The starting design was a 72-residue minibinder that lay against an adenylate kinase from the Microgenomates group, mainly through two helices and the loop between them.

Target sequence: MTIIIMGPQGSGKSTQADLLSQQLNLPHIETGEIYRRLSQENSPLGQKVKEILDKGDLIDDQTTFEVVDKYLAAITGGFIIDGFPRTLIQAQRERFPIDKVVYLRLSDDQAVKRLMRRGRADDTPAVIKERLNLYHSQTEPILDHYRQSGKLVEIDGRGTIEQVNQLIKNAISP

Starting binder sequence: MLTLEERKRLYRREAKYLRRLYKANGGKLPKDSDDADLMMLVMFEIQKLLEAGELTDEEYFSDEDDEEEEEQ

Here is the predicted structure of the unmutated complex.
Amino acid sequence: MTIIIMGPQGSGKSTQADLLSQQLNLPHIETGEIYRRLSQENSPLGQKVKEILDKGDLIDDQTTFEVVDKYLAAITGGFIIDGFPRTLIQAQRERFPIDKVVYLRLSDDQAVKRLMRRGRADDTPAVIKERLNLYHSQTEPILDHYRQSGKLVEIDGRGTIEQVNQLIKNAISP
Amino acid sequence: MLTLEERKRLYRREAKYLRRLYKANGGKLPKDSDDADLMMLVMFEIQKLLEAGELTDEEYFSDEDDEEEEEQ
């Protein structure tokens, strides 16, 4: 079973992905970690990724596909992935079979509360809300894509880690 | 809601912070998943502003933080 997990900052998506990974015995794939590892490698793709990041550029869709295709090729039995897709094109050009896309819903006010407790010293509610607005603007087309294909599962991200985890497990179970 | 100029200042500050964090970590993306996601979001938005002509290369690549220094 292959699951994409998505959610705004403060939603706890990485924590939930780790829990599901353990509960389903599936690898948790975090694309940021893949890029970190590749940027340290002496390989053509690794050097390409490092050059993009050192210039402060965005890793483009095609490079993302090369990384995803190569890194995931050896994984059998499915996985849980977070940090992909990041663009509508990445969502539309499916690189692997997807069973479910889990979106952790959290209101901006709730995310602000969580991020103010954990955030950087110079964060204000206004700055955090602007980051959340940016996230929603970039992510809503992706959510619409998965909603139209019937793969999107929207989960209330409120409550404890355990409560949210139970909601996810219920929603992805046959 | 932030104005265009306020957003440009915010995104430049975020990019500067994230580039310093990247350099301090030996050329590694942030370990925190939320911070890594933020870096990618900010870079994407900066690229859009540059392509639209709403942010110039001179504005973005300036290491002079005159507005921030004046506010401090």

The binder's first helix ran past the target's Arg120, Glu130 and Arg131, and the loop reached its Tyr35 and Leu53. The second helix brought acidic side chains to the target's Lys13, Arg86 and Arg118, and nonpolar ones to its Leu58, Leu134 and Tyr135. All structures and binding effects described here were computed, not measured in a laboratory. Each trial made swaps in the best binder so far, called the parent sequence.

The first trial combined D37E and F44V. The binder's Asp37 had formed salt bridges with the target's Lys13 and Arg86, while Phe44 rested on the target's Leu58 and Gln138. With these swaps, predicted binding came out about equal to that of the parent sequence, which was retained. The longer glutamate kept only the Lys13 bridge, and valine reached the same partners as the ring had, suggesting some tolerance at both positions.

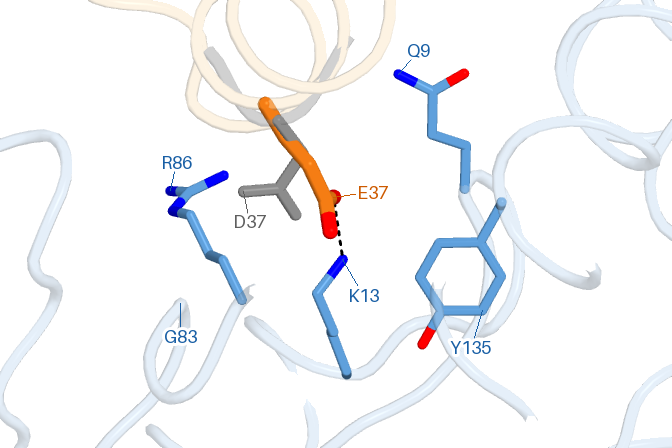
D37E near the target's Lys13 and Arg86, with the old side chain gray, the new one orange and target residues blue. Dashes in these pictures mark polar contacts in a single prediction; the text goes by what most predictions agree on, which may be fewer bonds.

Trial 2 made the swap M40I, replacing a methionine that lay against the target's Arg86. This was likely a binder on par with the parent sequence, and it was not adopted. The model could not place it reliably, so the outcome was doubtful and no contacts could be assigned to the isoleucine.

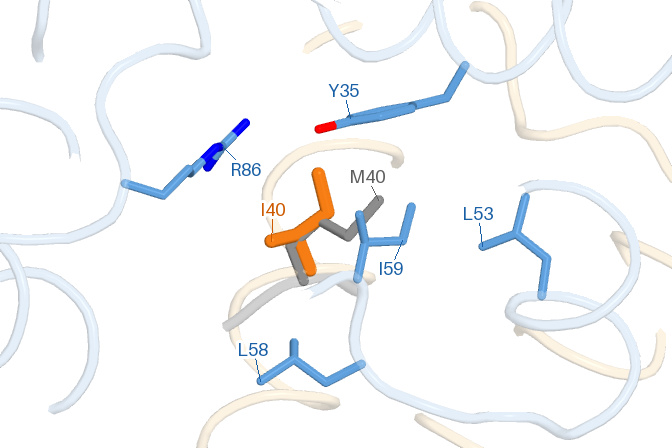
M40I with the target's Tyr35, Leu58 and Arg86.

Trial 3 returned to Met40, by the target's Arg86, with M40F, and added A36L at an alanine with no lasting target contact. For this variant, binding was expected to be far stronger, and it became the parent sequence. Leu36 covered the target's Gly32, while Phe40 reached Tyr35 and Ile59 as well as Arg86. A glycine leaves room for a neighbor's side chain, and both larger residues probably filled open space, though their contributions could not be separated.

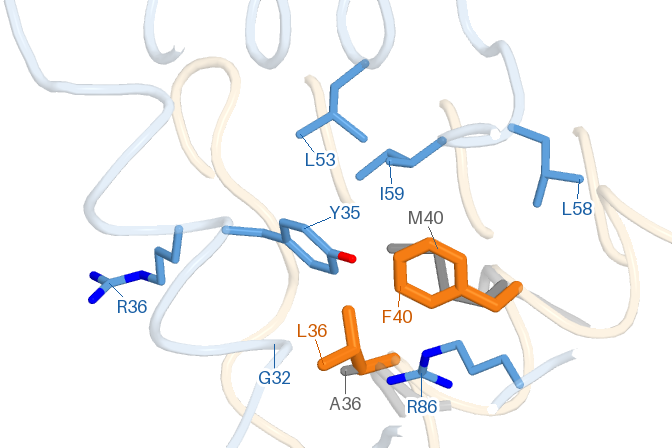
M40F and A36L among the target's Gly32, Tyr35, Ile59 and Arg86.

Trial 4 tested K31E in the binder's loop, where lysine lay against the similarly charged Arg36 of the target. Taken alone, this swap was predicted to loosen binding, and it was dropped. Glutamate still touched Arg36 but formed no salt bridge. Removing a like-charge pairing would ordinarily help, so the contacts did not explain the loss.

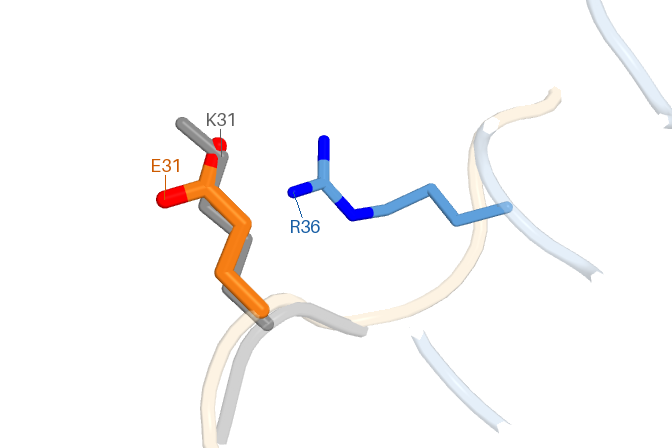
K31E beside the target's Arg36.

Trial 5 paired I46G, in the second helix, with E54L, in the loop after it. Neither original residue had steady contact with the target. With both in place, the modelled target was engaged far better, and this design became the parent sequence. The new residues also stayed off the interface, but the binder's Arg9 gained a salt bridge to the target's Glu130, Leu10 reached Leu134, and Arg13 met Val127. The swaps may have acted indirectly, by changing how the first helix sat.

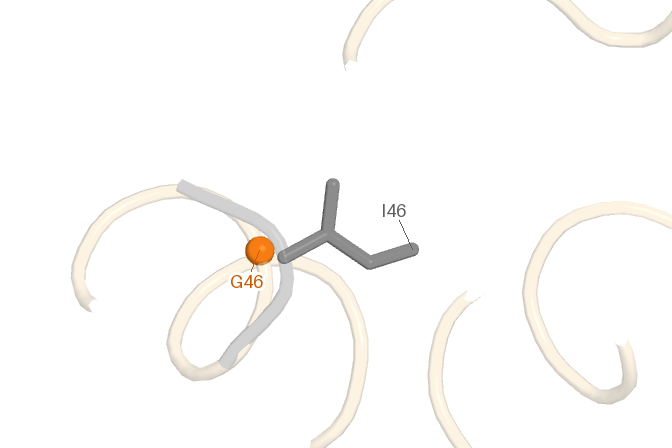
I46G, with no target residue close enough to be drawn.

Trial 6 introduced L10I and E45V. The binder's Leu10 had touched the target's Glu130 and Leu134, and Glu45 also lay against Leu134. Predicted binding came out far weaker than for the parent sequence, and both swaps were discarded. The new residues kept those partners, and Val45 added Gln138, but several hydrogen bonds disappeared, including one from the binder's Leu41 backbone to the target's Gln138. Isoleucine and valine branch close to the backbone and suit helices less well, which may have disturbed the fit.

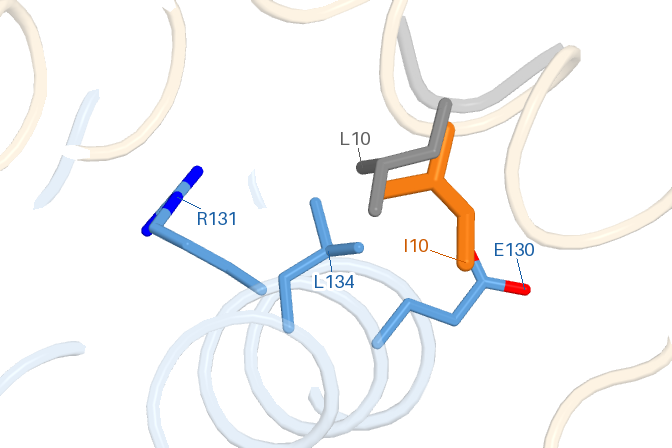
L10I with the target's Glu130, Arg131 and Leu134.

Trial 7 made the swap L18F at a first-helix leucine that had no regular partner on the target. The result was likely a better binder, and it was carried forward as the parent sequence. The ring only grazed the target's Arg120. Elsewhere, the binder's Leu10 gained contact with the target's Arg131, and Phe40 shifted from Ile59 to Leu58, so a small repositioning was a plausible cause.

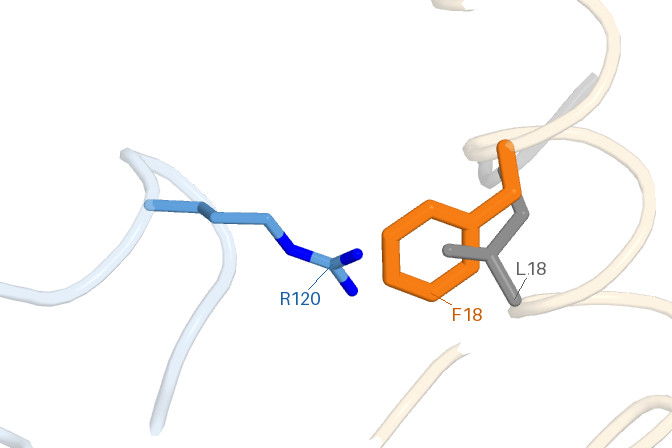
L18F near the target's Arg120.

Trial 8 combined S33K and L41F. The binder's Ser33 had brushed the target's Ser14 and Glu30, while Leu41 nestled against its Leu134, Tyr135 and Gln138. For this variant, binding was expected to be far weaker, and the parent sequence stood. Lys33 formed salt bridges with the target's Asp18 and Glu30, and Phe41 kept the leucine's partners, but the binder's Arg19 lost its hold on the target's Gly56. The ring may have been too bulky, although the lysine could also have contributed.

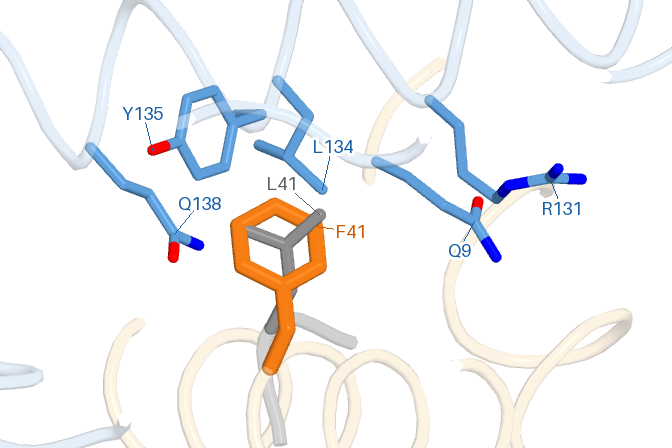
L41F with the target's Leu134, Tyr135 and Gln138.

Trial 9 joined L41F with E45V. In the parent sequence, both Leu41 and Glu45 touched the target's Leu134 and hydrogen-bonded to its Gln138, the leucine through its backbone. The models suggested that this variant might well bind far less tightly, and it was set aside. Both positions lost Gln138, and the binder's Arg19 again left the target's Gly56. Valine has no polar group to replace glutamate's, and crowding by the ring may have added to the cost.

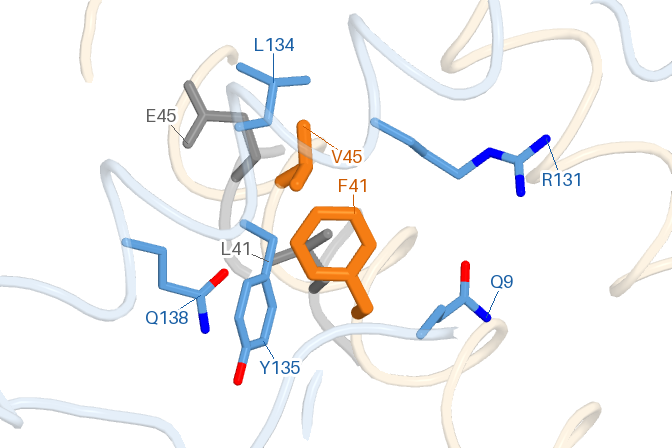
L41F and E45V by the target's Leu134, Tyr135 and Gln138.

Trial 10 paired L41F with L38F, exchanging the leucine by the target's Leu134 and Tyr135 and another that lay against its Arg131. With both rings in place, the modelled target was engaged far worse, and neither was kept. Phe38 added contact with the target's Gln9, but Phe41 lost the backbone hydrogen bond to Gln138, and the binder's Leu2 and Leu10 each lost a contact. Every variant carrying L41F had fared much worse, which pointed to limited room there, although the swap was never tested alone.

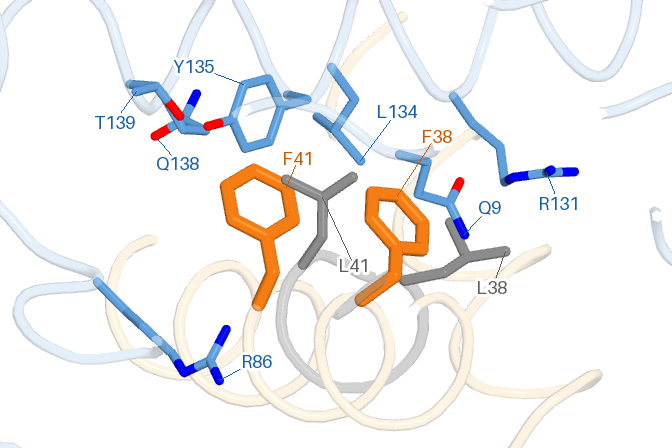
L41F and L38F among the target's Gln9, Arg131, Leu134 and Tyr135.

Trial 11 combined K31E with M43A. The binder's Lys31 now only skimmed the target's Arg36, and Met43 lay across its Asp57 and Leu58. Predicted binding came out about equal to that of the parent sequence, which remained in place. Glu31 stayed marginal and Ala43 retained Leu58, suggesting that methionine's length was dispensable. The earlier penalty for K31E was not evident, perhaps because of the changed background or the accompanying swap.

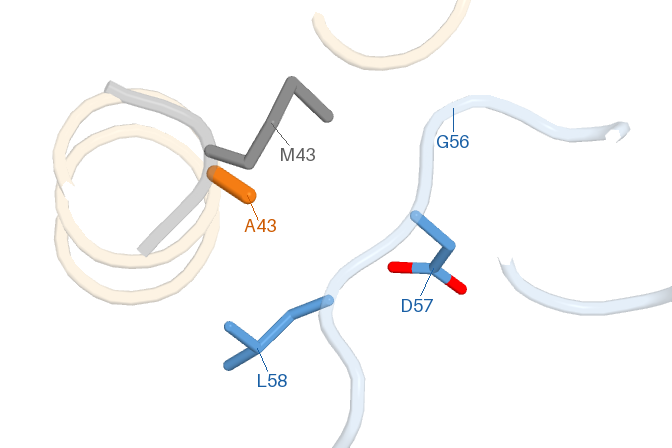
M43A beside the target's Gly56, Asp57 and Leu58.

Trial 12 tested L2A and G27K. Near the binder's amino terminus, Leu2 touched the target's Glu130 and Asn133, whereas Gly27 in the loop had no steady partner. This was likely a binder on par with the parent sequence, and the swaps were not retained. Ala2 lost the leucine's contacts, and Lys27 just reached the target's Lys50 and Asp54. Both positions seemed peripheral, though opposing effects could have cancelled.

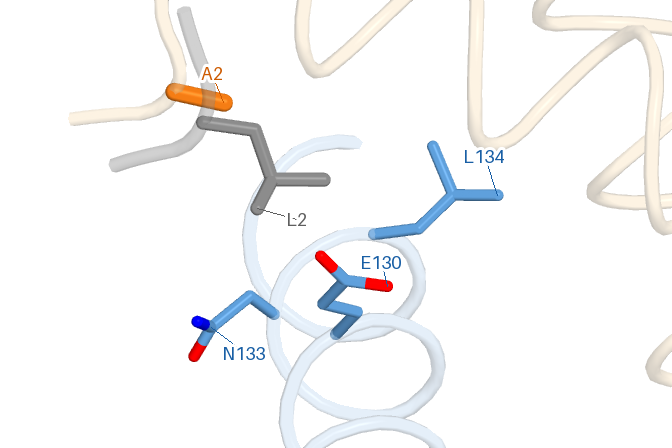
L2A near the target's Glu130, Asn133 and Leu134.

Trial 13 introduced E14L and R19F in the first helix. The binder's Glu14 had formed salt bridges with the target's Arg120 and Arg131, and Arg19 had hydrogen-bonded to the backbone of its Gly56. For this variant, binding was expected to be far weaker, and it was rejected. Leu14 still touched Arg131, and Phe19 spread over the target's Asp54, Lys55 and Gly56. Neither side chain could supply a charge or a hydrogen bond, and new salt bridges to Arg120 from the binder's Asp32 and Asp35 apparently did not compensate.

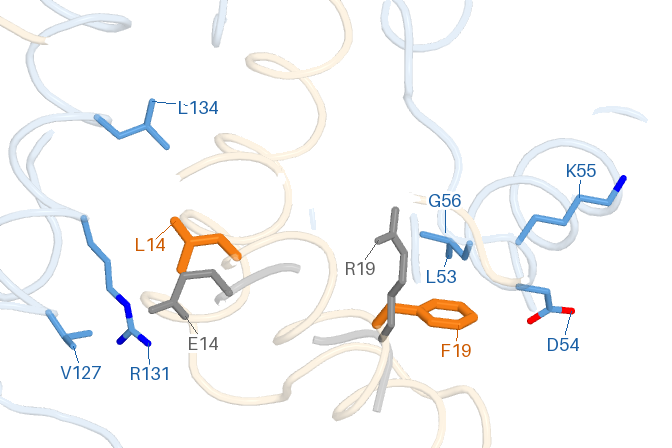
R19F and E14L with the target's Asp54, Lys55, Gly56 and Arg131.

Trial 14 paired K31W with M39V, at binder residues that lightly touched the target's Arg36 and Leu58, respectively. Taken together, the swaps were predicted to weaken binding, and the parent sequence was kept. Tryptophan made no more of Arg36 than lysine had, and the shorter valine withdrew from Leu58. These small contact changes did not clearly account for the result.

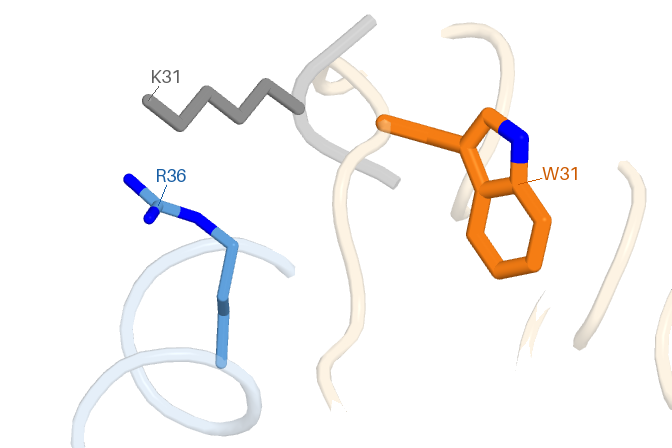
K31W beside the target's Arg36.

Trial 15 made the swaps Y22L and L29F. The binder's Tyr22 had rested on the target's Leu53 and Asp54, hydrogen-bonding to the latter, and Leu29 sat among its Tyr35, Arg36 and Leu53. With these swaps in place, the modelled target was engaged less well, so they were dropped. Phe29 found no additional partners, while Leu22 kept only a slight touch on Leu53. The binder's Gln47 also lost its hydrogen bonds to the target's Asp57 and Leu58. Losing tyrosine's reach and hydroxyl group was a plausible cause.

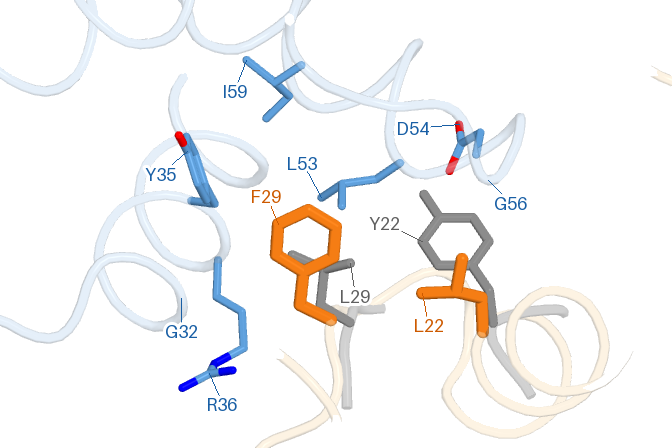
L29F and Y22L near the target's Tyr35, Arg36, Leu53 and Asp54.

Trial 16 combined L38K and K48R. The binder's Leu38 lay against the target's Arg131, and Lys48 grazed its Gln138. Predicted binding came out weaker than for the parent sequence, and neither swap was adopted. Arg48 remained marginal. Lys38 formed a salt bridge with the target's Asp123 but brought positive charge close to Arg120 and Arg131, and the binder's Glu14 lost its bridge to Arg120. Repulsion probably outweighed the new pairing.

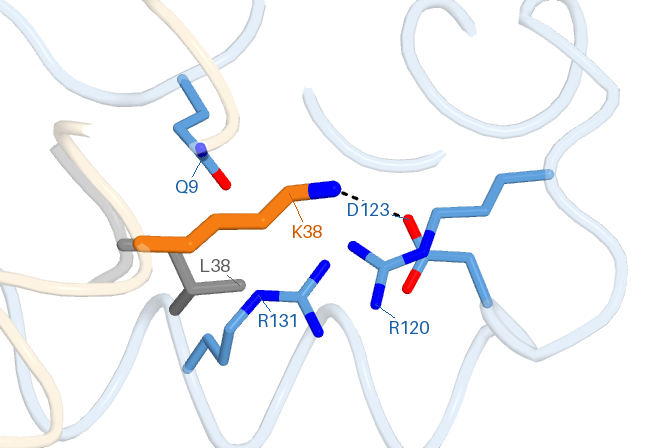
L38K among the target's Gln9, Arg120, Asp123 and Arg131.

The best design overall was therefore the one from trial 7, carrying L18F, A36L, M40F, I46G and E54L. It was predicted to bind far better than the starting design, with a confidently modelled interface.

Final binder sequence: MLTLEERKRLYRREAKYFRRLYKANGGKLPKDSDDLDLMFLVMFEGQKLLEAGLLTDEEYFSDEDDEEEEEQ

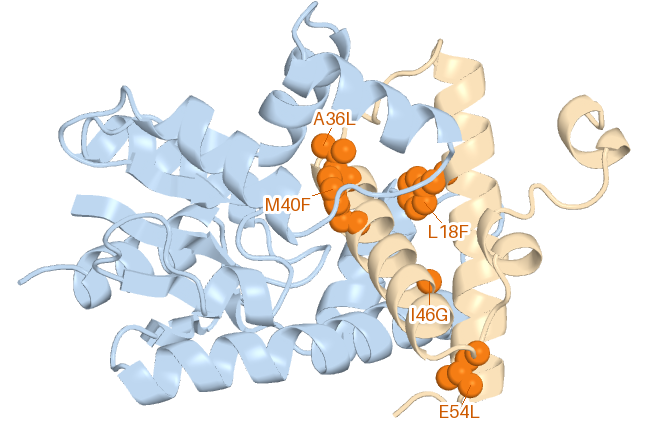
The final complex, with the target pale blue, the binder pale orange and side chains that differ from the start shown as orange spheres.

For this target, the predictions favored large nonpolar side chains at binder positions 36 and 40, covering the target's Gly32, Tyr35, Leu58 and Arg86, with leucines at 10, 38 and 41 along its Arg131, Leu134 and Tyr135. Around these, the favored design matched charges: binder Glu14 faced the target's Arg120 and Arg131, Asp37 faced Lys13 and Arg86, and Arg9 and Arg13 faced Glu130. It also kept side chains able to form hydrogen bonds, with binder Arg19, Tyr22 and Glu45 reaching the target's Gly56, Asp54 and Gln138. Positions 18, 46 and 54, with little or no direct contact, appeared to matter indirectly.

The predictions disfavored variants with a ring at binder position 41, valine at 45, positive charge at 38, or nonpolar replacements at 14, 19 and 22. Because those swaps were made in pairs, each individual warning remained an inference.